# Mutating a minibinder against a Tir chaperone family protein

The target is a Tir chaperone family protein from the Vibrio harveyi group.

Target sequence: MGNLTNCFQLLLKKVGLNANAKDLNKEIISLEIGNFTYHFKEFPKGHLIIYSLLDNESKVSSDTQLNALNENHFSEQLVQPIFSYDQKNEKFILWNRQSIPLITEQTILDQLEAMVSSTEAIQAKLNKNETDEQLSVPPRALHTISG

Starting binder sequence: MEKLLKEIEYPAPPNPKGGEPRRASLRLYEDEDGNKYIVLTLYFDSPDGRPYKIKIFFDEDEFEAAYNLFRSYLQ

The predicted pose of the binder on its target:
Amino acid sequence: MGNLTNCFQLLLKKVGLNANAKDLNKEIISLEIGNFTYHFKEFPKGHLIIYSLLDNESKVSSDTQLNALNENHFSEQLVQPIFSYDQKNEKFILWNRQSIPLITEQTILDQLEAMVSSTEAIQAKLNKNETDEQLSVPPRALHTISG
Amino acid sequence: MEKLLKEIEYPAPPNPKGGEPRRASLRLYEDEDGNKYIVLTLYFDSPDGRPYKIKIFFDEDEFEAAYNLFRSYLQ
């Protein structure tokens, strides 16, 4: 029974899911919430990474990449996800990490929720680059009357 | 890119206890290189209302090993 399955079991208990993760004996366990999948892995040893792969079907402009990098600014979120690029697989990755001995039911949930929130925000920024030039109706916010 | 070759669905139990999977599926995929893999998906309704799915990936050797292990107990 590895550290990964123990950590994942803490999460399942916290969110009220009844599944026996202890029998999985896998190096990666994946959890889909909504439209995104979050992968749980021990890396490096003694640390839990949660990561998600972001969808970028076309090349992303430099301005959009800078806008997404803004999510790496200092924040009050303690398990703040890091936006990065995996050059070998040509994929944008969002990931965070914490030390396994410090993990509790609450801190692994906090780690996951940070990933959920940031993945949704950054994916929206990447999608906006692909769709901004194809918006059918300009937003009226540019001509604010009452704000 | 991944090609779905086969799918088996397992329906929800008639009276599932809270937190147990509502249904499950096994899906066989083939990647662009011709490598086959199987995805076991467990579907949940959780107390917070968000739909959760646990996904476990098996290559063919892992799945074959599991089958061979258990077949002697199923006879």
């Amino acid at each position: 029974m590895g550290n990964l399955t123990n950590c994942f079991q803490l999460l399942l208990k916290k969110v009220g899911l009844n599944a026996n993760a202890k029998d999985l004996n896998k190096e990666i366990i994946s959890l889909e919430i909504g439209n995104f999948t979050y992968h749980f892995k021990e890396f490096p040893k003694g640390h839990l990474i949660i990561y998600s792969l972001l969808d970028n079907e076309s090349k992303v402009s430099s301005d959009t990449q800078l806008n997404a990098l803004n999510e790496n600014h200092f924040s009050e979120q303690l398990v703040q996800p890091i936006f990065s690029y995996d050059q070998k697989n040509e994929k944008f990755i969002l990931w965070n990490r914490q030390s396994i001995p410090l993990i509790t039911e609450q801190t692994i949930l906090d780690q996951l929720e940070a990933m959920v929130s940031s993945t949704e925000a950054i994916q929206a920024k990447l999608n906006k680059n692909e769709t901004d030039e194809q918006l059918s109706v300009p937003p009226r916010a540019l001509h604010t009357i009452s704000g | 890119m991944e090609k779905l070759l086969k799918e088996i669905e397992y329906p929800a139990p008639p009276n599932p206890k809270g937190g147990e999977p509502r249904r499950a599926s096994l899906r066989l995929y083939e990647d662009e290189d011709g490598n086959k893999y199987i995805v076991l998906t467990l579907y949940f309704d959780s107390p917070d209302g968000r739909p959760y799915k646990i996904k476990i990936f098996f290559d063919e050797d892992e799945f074959e090993a599991a089958y061979n292990l258990f077949r002697s107990y199923l006879q």

All structures and binding effects here are model predictions, so experiments might show something different.

## Candidate 1

Q: Do glutamate in place of the binder's Gly19 and valine in place of its Phe58 strengthen binding?

A: No, predicted binding gets much weaker, and no reliable complex emerges. In the parent sequence, the best design so far, loop residue Gly19 forms a backbone hydrogen bond with target Asn18, while Phe58 grazes target Lys26. The loop may need glycine's flexibility, but either mutation could be responsible.

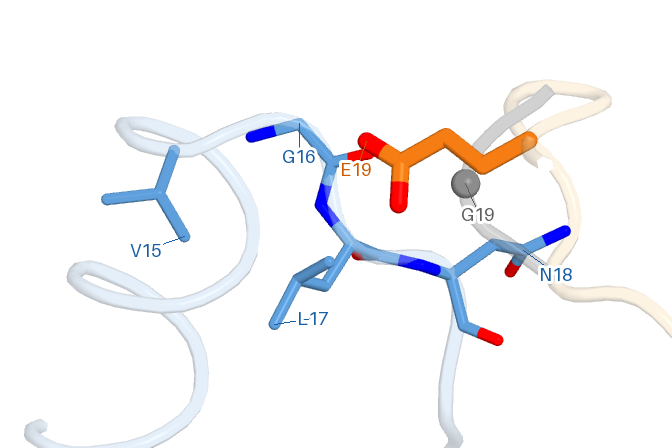
Glutamate in place of Gly19, overlaid on the parent pose near target Asn18, with the old residue gray, the new orange and the target blue. Here and below, any dashes link polar atoms that lie close in one sampled model; the text follows the consensus of the predictions, so the two can differ.

## Candidate 2

Q: Is the binder stronger or weaker with histidine in place of Phe44?

A: Much weaker, by prediction. Phe44, on the third strand, rests against target Leu17 and Ala19. Histidine yields no dependable pose, perhaps because its ring is too polar for this hydrophobic patch.

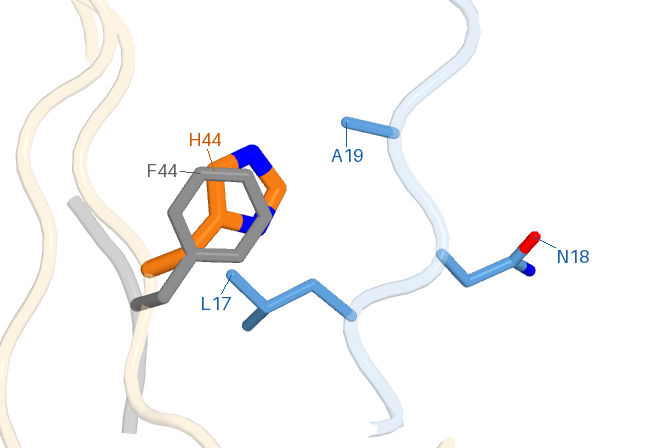
Histidine in place of Phe44, with target Leu17, Asn18 and Ala19.

## Candidate 3

Q: Would you expect methionine in place of Phe44 to destabilise the complex?

A: Yes, it is likely to be greatly destabilised. Methionine is hydrophobic, yet the binder again cannot be placed reliably. The patch around target Leu17 may prefer a broad, six-membered aromatic ring.

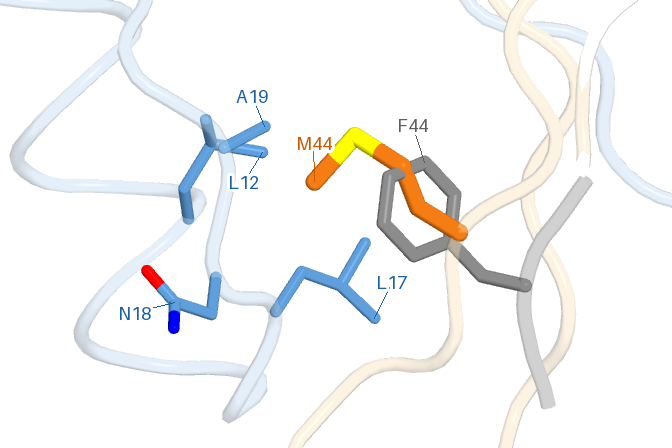
Methionine in place of Phe44, overlaid on the parent pose near target Leu17 and Ala19.

## Candidate 4

Q: Could you tell me whether leucine in place of Ile56 makes binding tighter or looser?

A: Tighter, as modelled, and this becomes the parent sequence. On the fourth strand, leucine keeps the contacts with target Leu24 and Lys26 and adds Ile29. Branching farther from the backbone probably suits this hydrophobic surface.

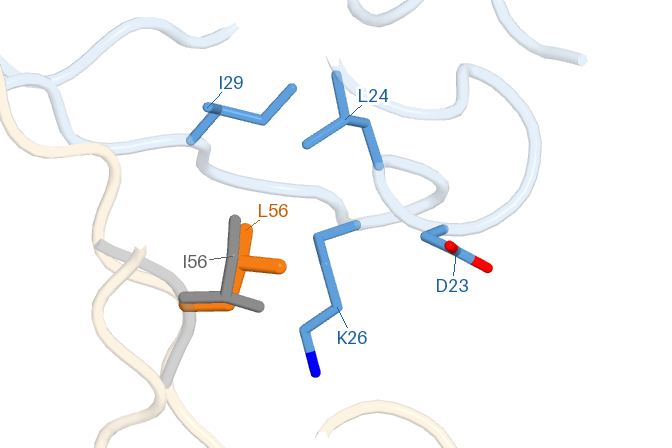
Leucine in place of Ile56, with target Leu24, Lys26 and Ile29.

## Candidate 5

Q: Do valine in place of Lys53 and aspartate in place of Leu69 strengthen binding?

A: No, predicted binding gets much weaker. Valine keeps the backbone hydrogen bond to target Glu32 but loses lysine's packing and salt bridge there. On the binder's helix, position 69 loses contact with target Asp23, which aspartate might repel. Either loss could matter.

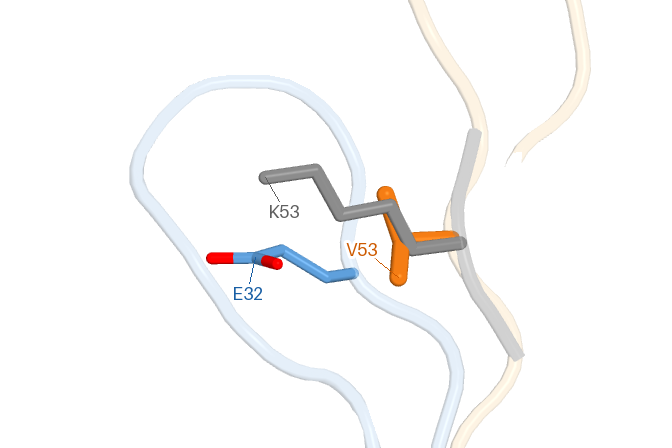
Valine in place of Lys53, with target Glu32.

## Candidate 6

Q: Is the binder stronger or weaker with glutamate in place of Lys53, phenylalanine in place of Leu56, alanine in place of Phe57 and valine in place of Glu62?

A: Much weaker, by prediction, with no trustworthy pose. The mutations remove the charges behind two salt bridges, Lys53 to target Glu32 and Glu62 to target Lys26, and phenylalanine may crowd leucine's site. Phe57 bonded to target Lys26 through its backbone, which alanine could in principle preserve. These effects cannot be separated.

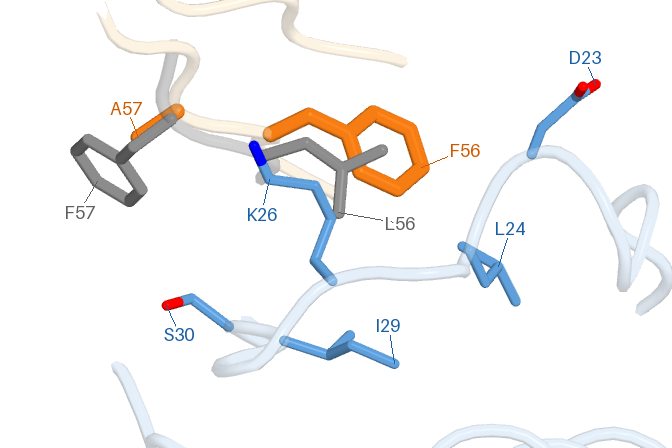
Phenylalanine in place of Leu56 and alanine in place of Phe57, overlaid on the parent pose near target Leu24, Lys26 and Ile29.

## Candidate 7

Q: Would you expect asparagine in place of Leu42 and tryptophan in place of Tyr73 to destabilise the complex?

A: Yes, severe destabilisation is expected, and no convincing pose appears. Leu42 only brushed target Ala19, as Tyr73 did target Asp23, so contacts explain little. The binder's own fold may suffer.

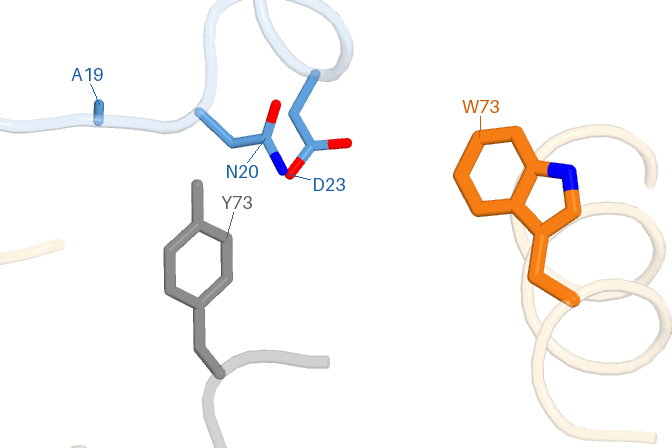
Tryptophan in place of Tyr73, overlaid on the parent pose near target Ala19, Asn20 and Asp23.

## Candidate 8

Q: Is binding tighter or looser with tyrosine in place of Phe58 and isoleucine in place of Leu69?

A: Tighter, as modelled, and both mutations join the parent sequence. Each keeps its target partner, Lys26 and Asp23 respectively. Elsewhere, binder Ile54 gains contact with target Leu24, and binder Asp48 no longer sits near the like charge of target Glu113. The benefit may be indirect, and neither mutation can be credited alone.

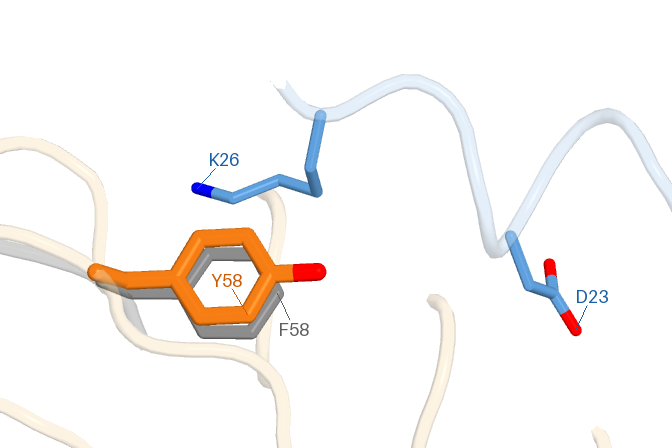
Tyrosine in place of Phe58, with target Asp23 and Lys26.

## Candidate 9

Q: Does binding strengthen with tyrosine in place of both Gly19 and Pro21, methionine in place of Pro47 and isoleucine in place of Tyr73?

A: No, predicted binding gets much weaker. The binder shifts, losing hydrogen bonds from Gly19 to target Asn18 and from Tyr73 to target Asp23, along with Arg50's contacts to target Ile33 and Glu113. None of the new loop residues holds a steady contact, and gains such as Ile73 against target Leu17 apparently cannot compensate.

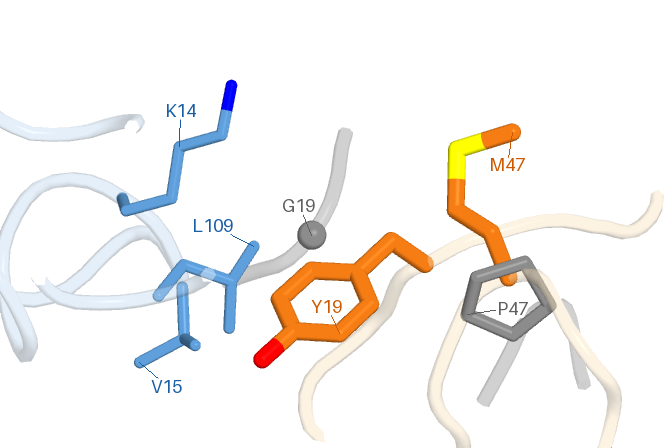
Tyrosine in place of Gly19 and methionine in place of Pro47, with the parent overlaid on the new pose near target Lys14, Val15 and Leu109.

## Candidate 10

Q: Is the binder stronger or weaker with lysine in place of Tyr10, proline in place of Gly18, tryptophan in place of Leu42 and tyrosine in place of Phe44?

A: Stronger, by prediction, and all four enter the parent sequence. On the third strand, Trp42 reaches target Asp23 and Leu24, where leucine had no lasting contact. Tyr44 keeps a ring against target Leu17 and adds packing with target Asn18 and a hydrogen bond to its backbone, presumably through the hydroxyl. Contacts at binder positions 10 and 18 are unchanged, so the aromatics are the likeliest contributors, though neither is tested alone.

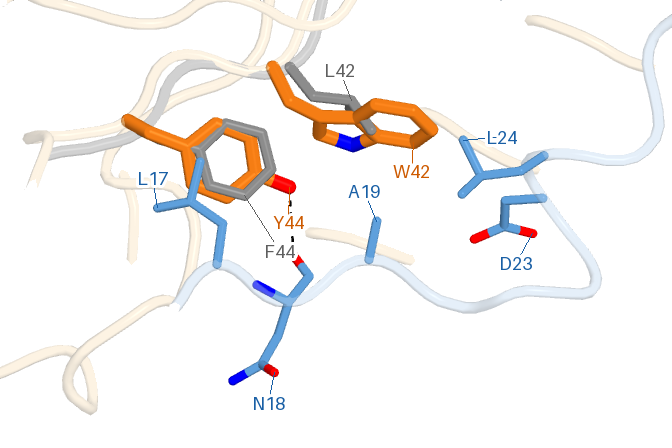
Tyrosine in place of Phe44 and tryptophan in place of Leu42, with target Leu17, Asn18, Asp23 and Leu24.

## Candidate 11

Q: Would you expect leucine in place of Ile8 and glutamate in place of Ala65 to destabilise the complex?

A: No, stability likely stays about the same, and the parent sequence is kept. These positions, on the first strand and the helix, have no steady target contact before or after.

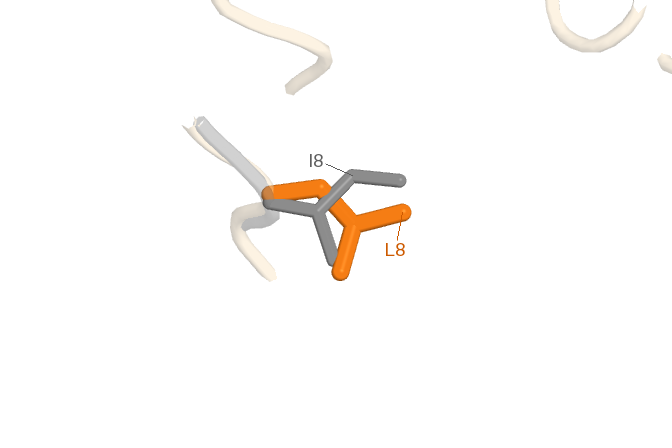
Leucine in place of Ile8, with the parent overlaid on the new pose and no target residue nearby.

## Candidate 12

Q: Is binding tighter or looser with serine in place of Pro18, histidine in place of Lys55, phenylalanine in place of Leu56 and tyrosine in place of Ile69?

A: Far looser, as modelled, with no reliable placement. Bulky rings may crowd the sites where Leu56 meets target Leu24 and Ile29 and where Ile69 meets target Asp23. Histidine is also unlikely to keep Lys55's salt bridge to target Glu32. No single cause is isolated.

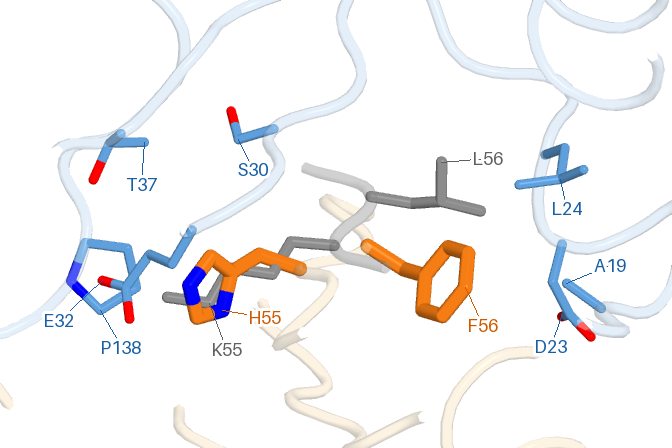
Histidine in place of Lys55 and phenylalanine in place of Leu56, with target Leu24, Ser30 and Glu32.

## Candidate 13

Q: Do glutamine in place of Glu20, glutamate in place of Pro21, alanine in place of Arg50 and methionine in place of Phe57 strengthen binding?

A: No, predicted binding gets much weaker, and the pose becomes uncertain. Glu20 hydrogen-bonded to target Asn18, Arg50 lay against target Ile33, and Phe57's backbone bonded to target Lys26. Losing Pro21 might also loosen its loop, but the cause is unresolved.

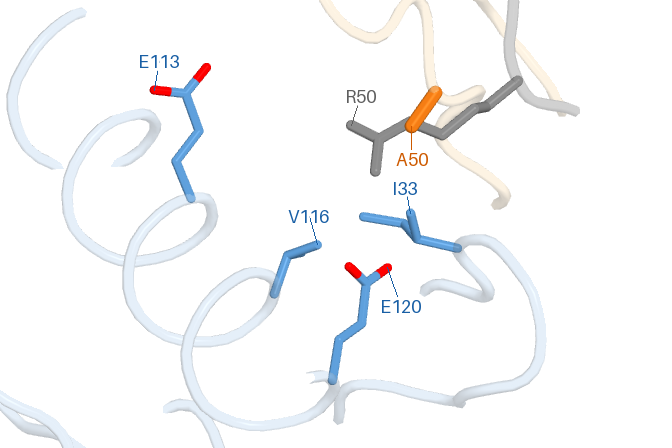
Alanine in place of Arg50, with target Ile33 and Glu113.

## Candidate 14

Q: Is the binder stronger or weaker with serine in place of Glu20 and threonine in place of Arg50?

A: Neither: it is predicted to be about on par, so the parent sequence stays. The shorter side chains give up the hydrogen bond to target Asn18 and most contact with target Ile33. Those loop contacts seem dispensable, hinting that Pro21 or Phe57 mattered more in the previous candidate.

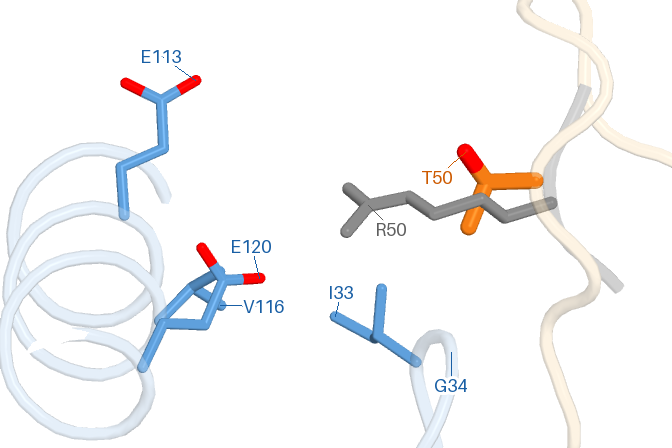
Threonine in place of Arg50, with target Ile33 and Gly34.

## Candidate 15

Q: Would you expect leucine in place of Ile8 and methionine in place of Lys55 to destabilise the complex?

A: No, stability likely stays about the same, and neither is carried forward. Met55 keeps the backbone bond to target Ser30 and trades the salt bridge with target Glu32 for packing against Ser30 and Thr37, plausibly an even exchange. Position 8 still makes no steady contact.

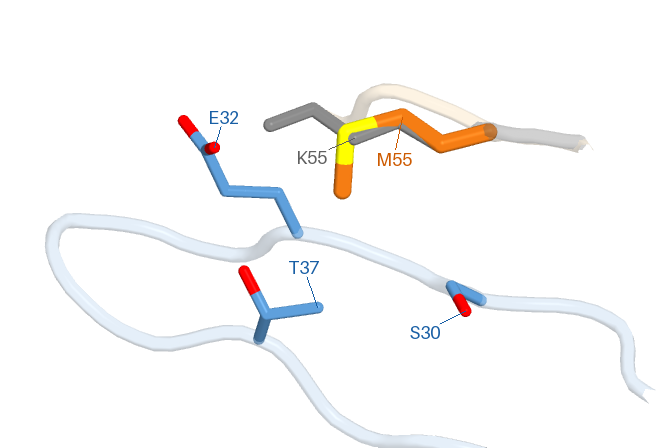
Methionine in place of Lys55, with target Ser30, Glu32 and Thr37.

## Candidate 16

Q: Could you tell me whether glutamate in place of Asp61 makes binding tighter or looser?

A: Neither: modelled binding is about as good, and the parent sequence stands. This loop position keeps its charge and engages the target in neither form.

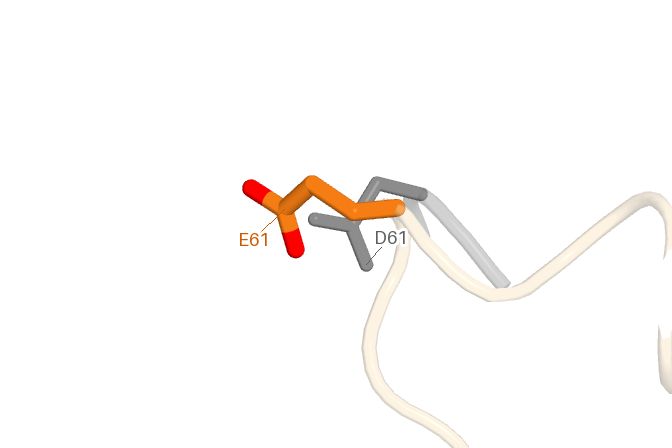
Glutamate in place of Asp61, with no target residue close enough to show.

## Candidate 17

Q: Does arginine in place of Leu56 strengthen binding?

A: No, predicted binding gets much weaker, and no credible complex forms. Leu56 nestles against target Leu24, Lys26 and Ile29. A long, positive side chain probably fits poorly among hydrophobic residues and beside a lysine.

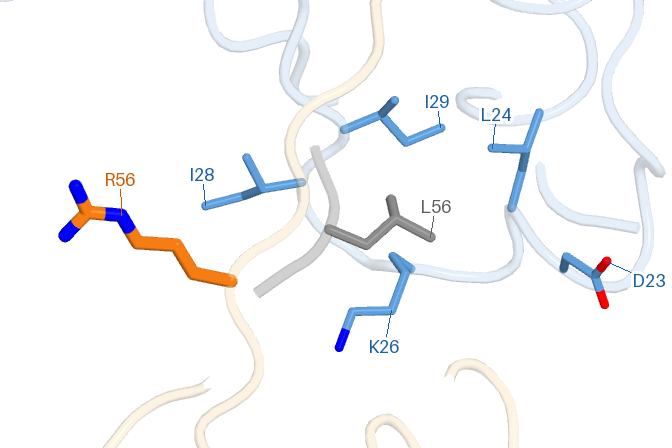
Arginine in place of Leu56, overlaid on the parent pose near target Leu24, Lys26 and Ile29.

## What the predictions favor

Candidate 10, which also carries the mutations of candidates 4 and 8, is the best overall. It is predicted to bind far better than the starting design, with a confidently modelled interface.

Final binder sequence: MEKLLKEIEKPAPPNPKPGEPRRASLRLYEDEDGNKYIVLTWYYDSPDGRPYKIKLFYDEDEFEAAYNIFRSYLQ

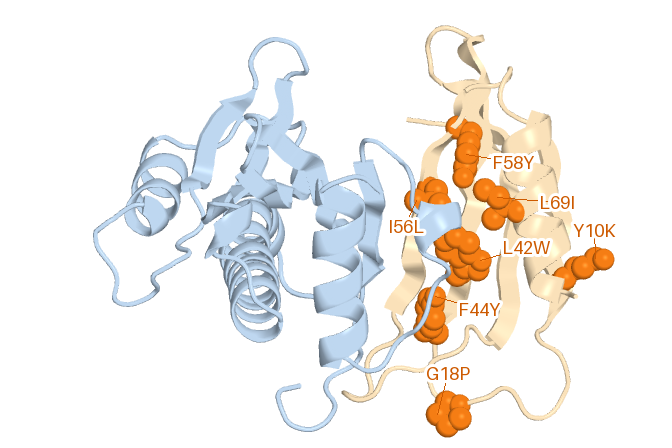
The whole final complex, with the target pale blue, the binder pale orange and side chains that differ from the start as orange spheres.

The predictions favor a binder strand that pairs its backbone with target Ser30 and Glu32, through positions 55 and 53. Lysine suits position 53, forming a salt bridge to target Glu32, while 55 also accepts methionine. Binder Tyr52, Ile54 and Leu56 cover the neighbouring hydrophobic surface, with leucine preferred to isoleucine at 56.

Large aromatics appear to suit the third strand: Trp42 against target Asp23 and Leu24, and Tyr44 against target Leu17 and Asn18. Binder Gly19, Tyr58 and Ile69 add contacts with target Asn18, Lys26 and Asp23, respectively.

The predictions disfavor histidine or methionine at binder position 44 and arginine at 56. Replacing Gly19 or Lys53, or putting phenylalanine at 56, also looks risky, though that evidence comes only from combined mutations.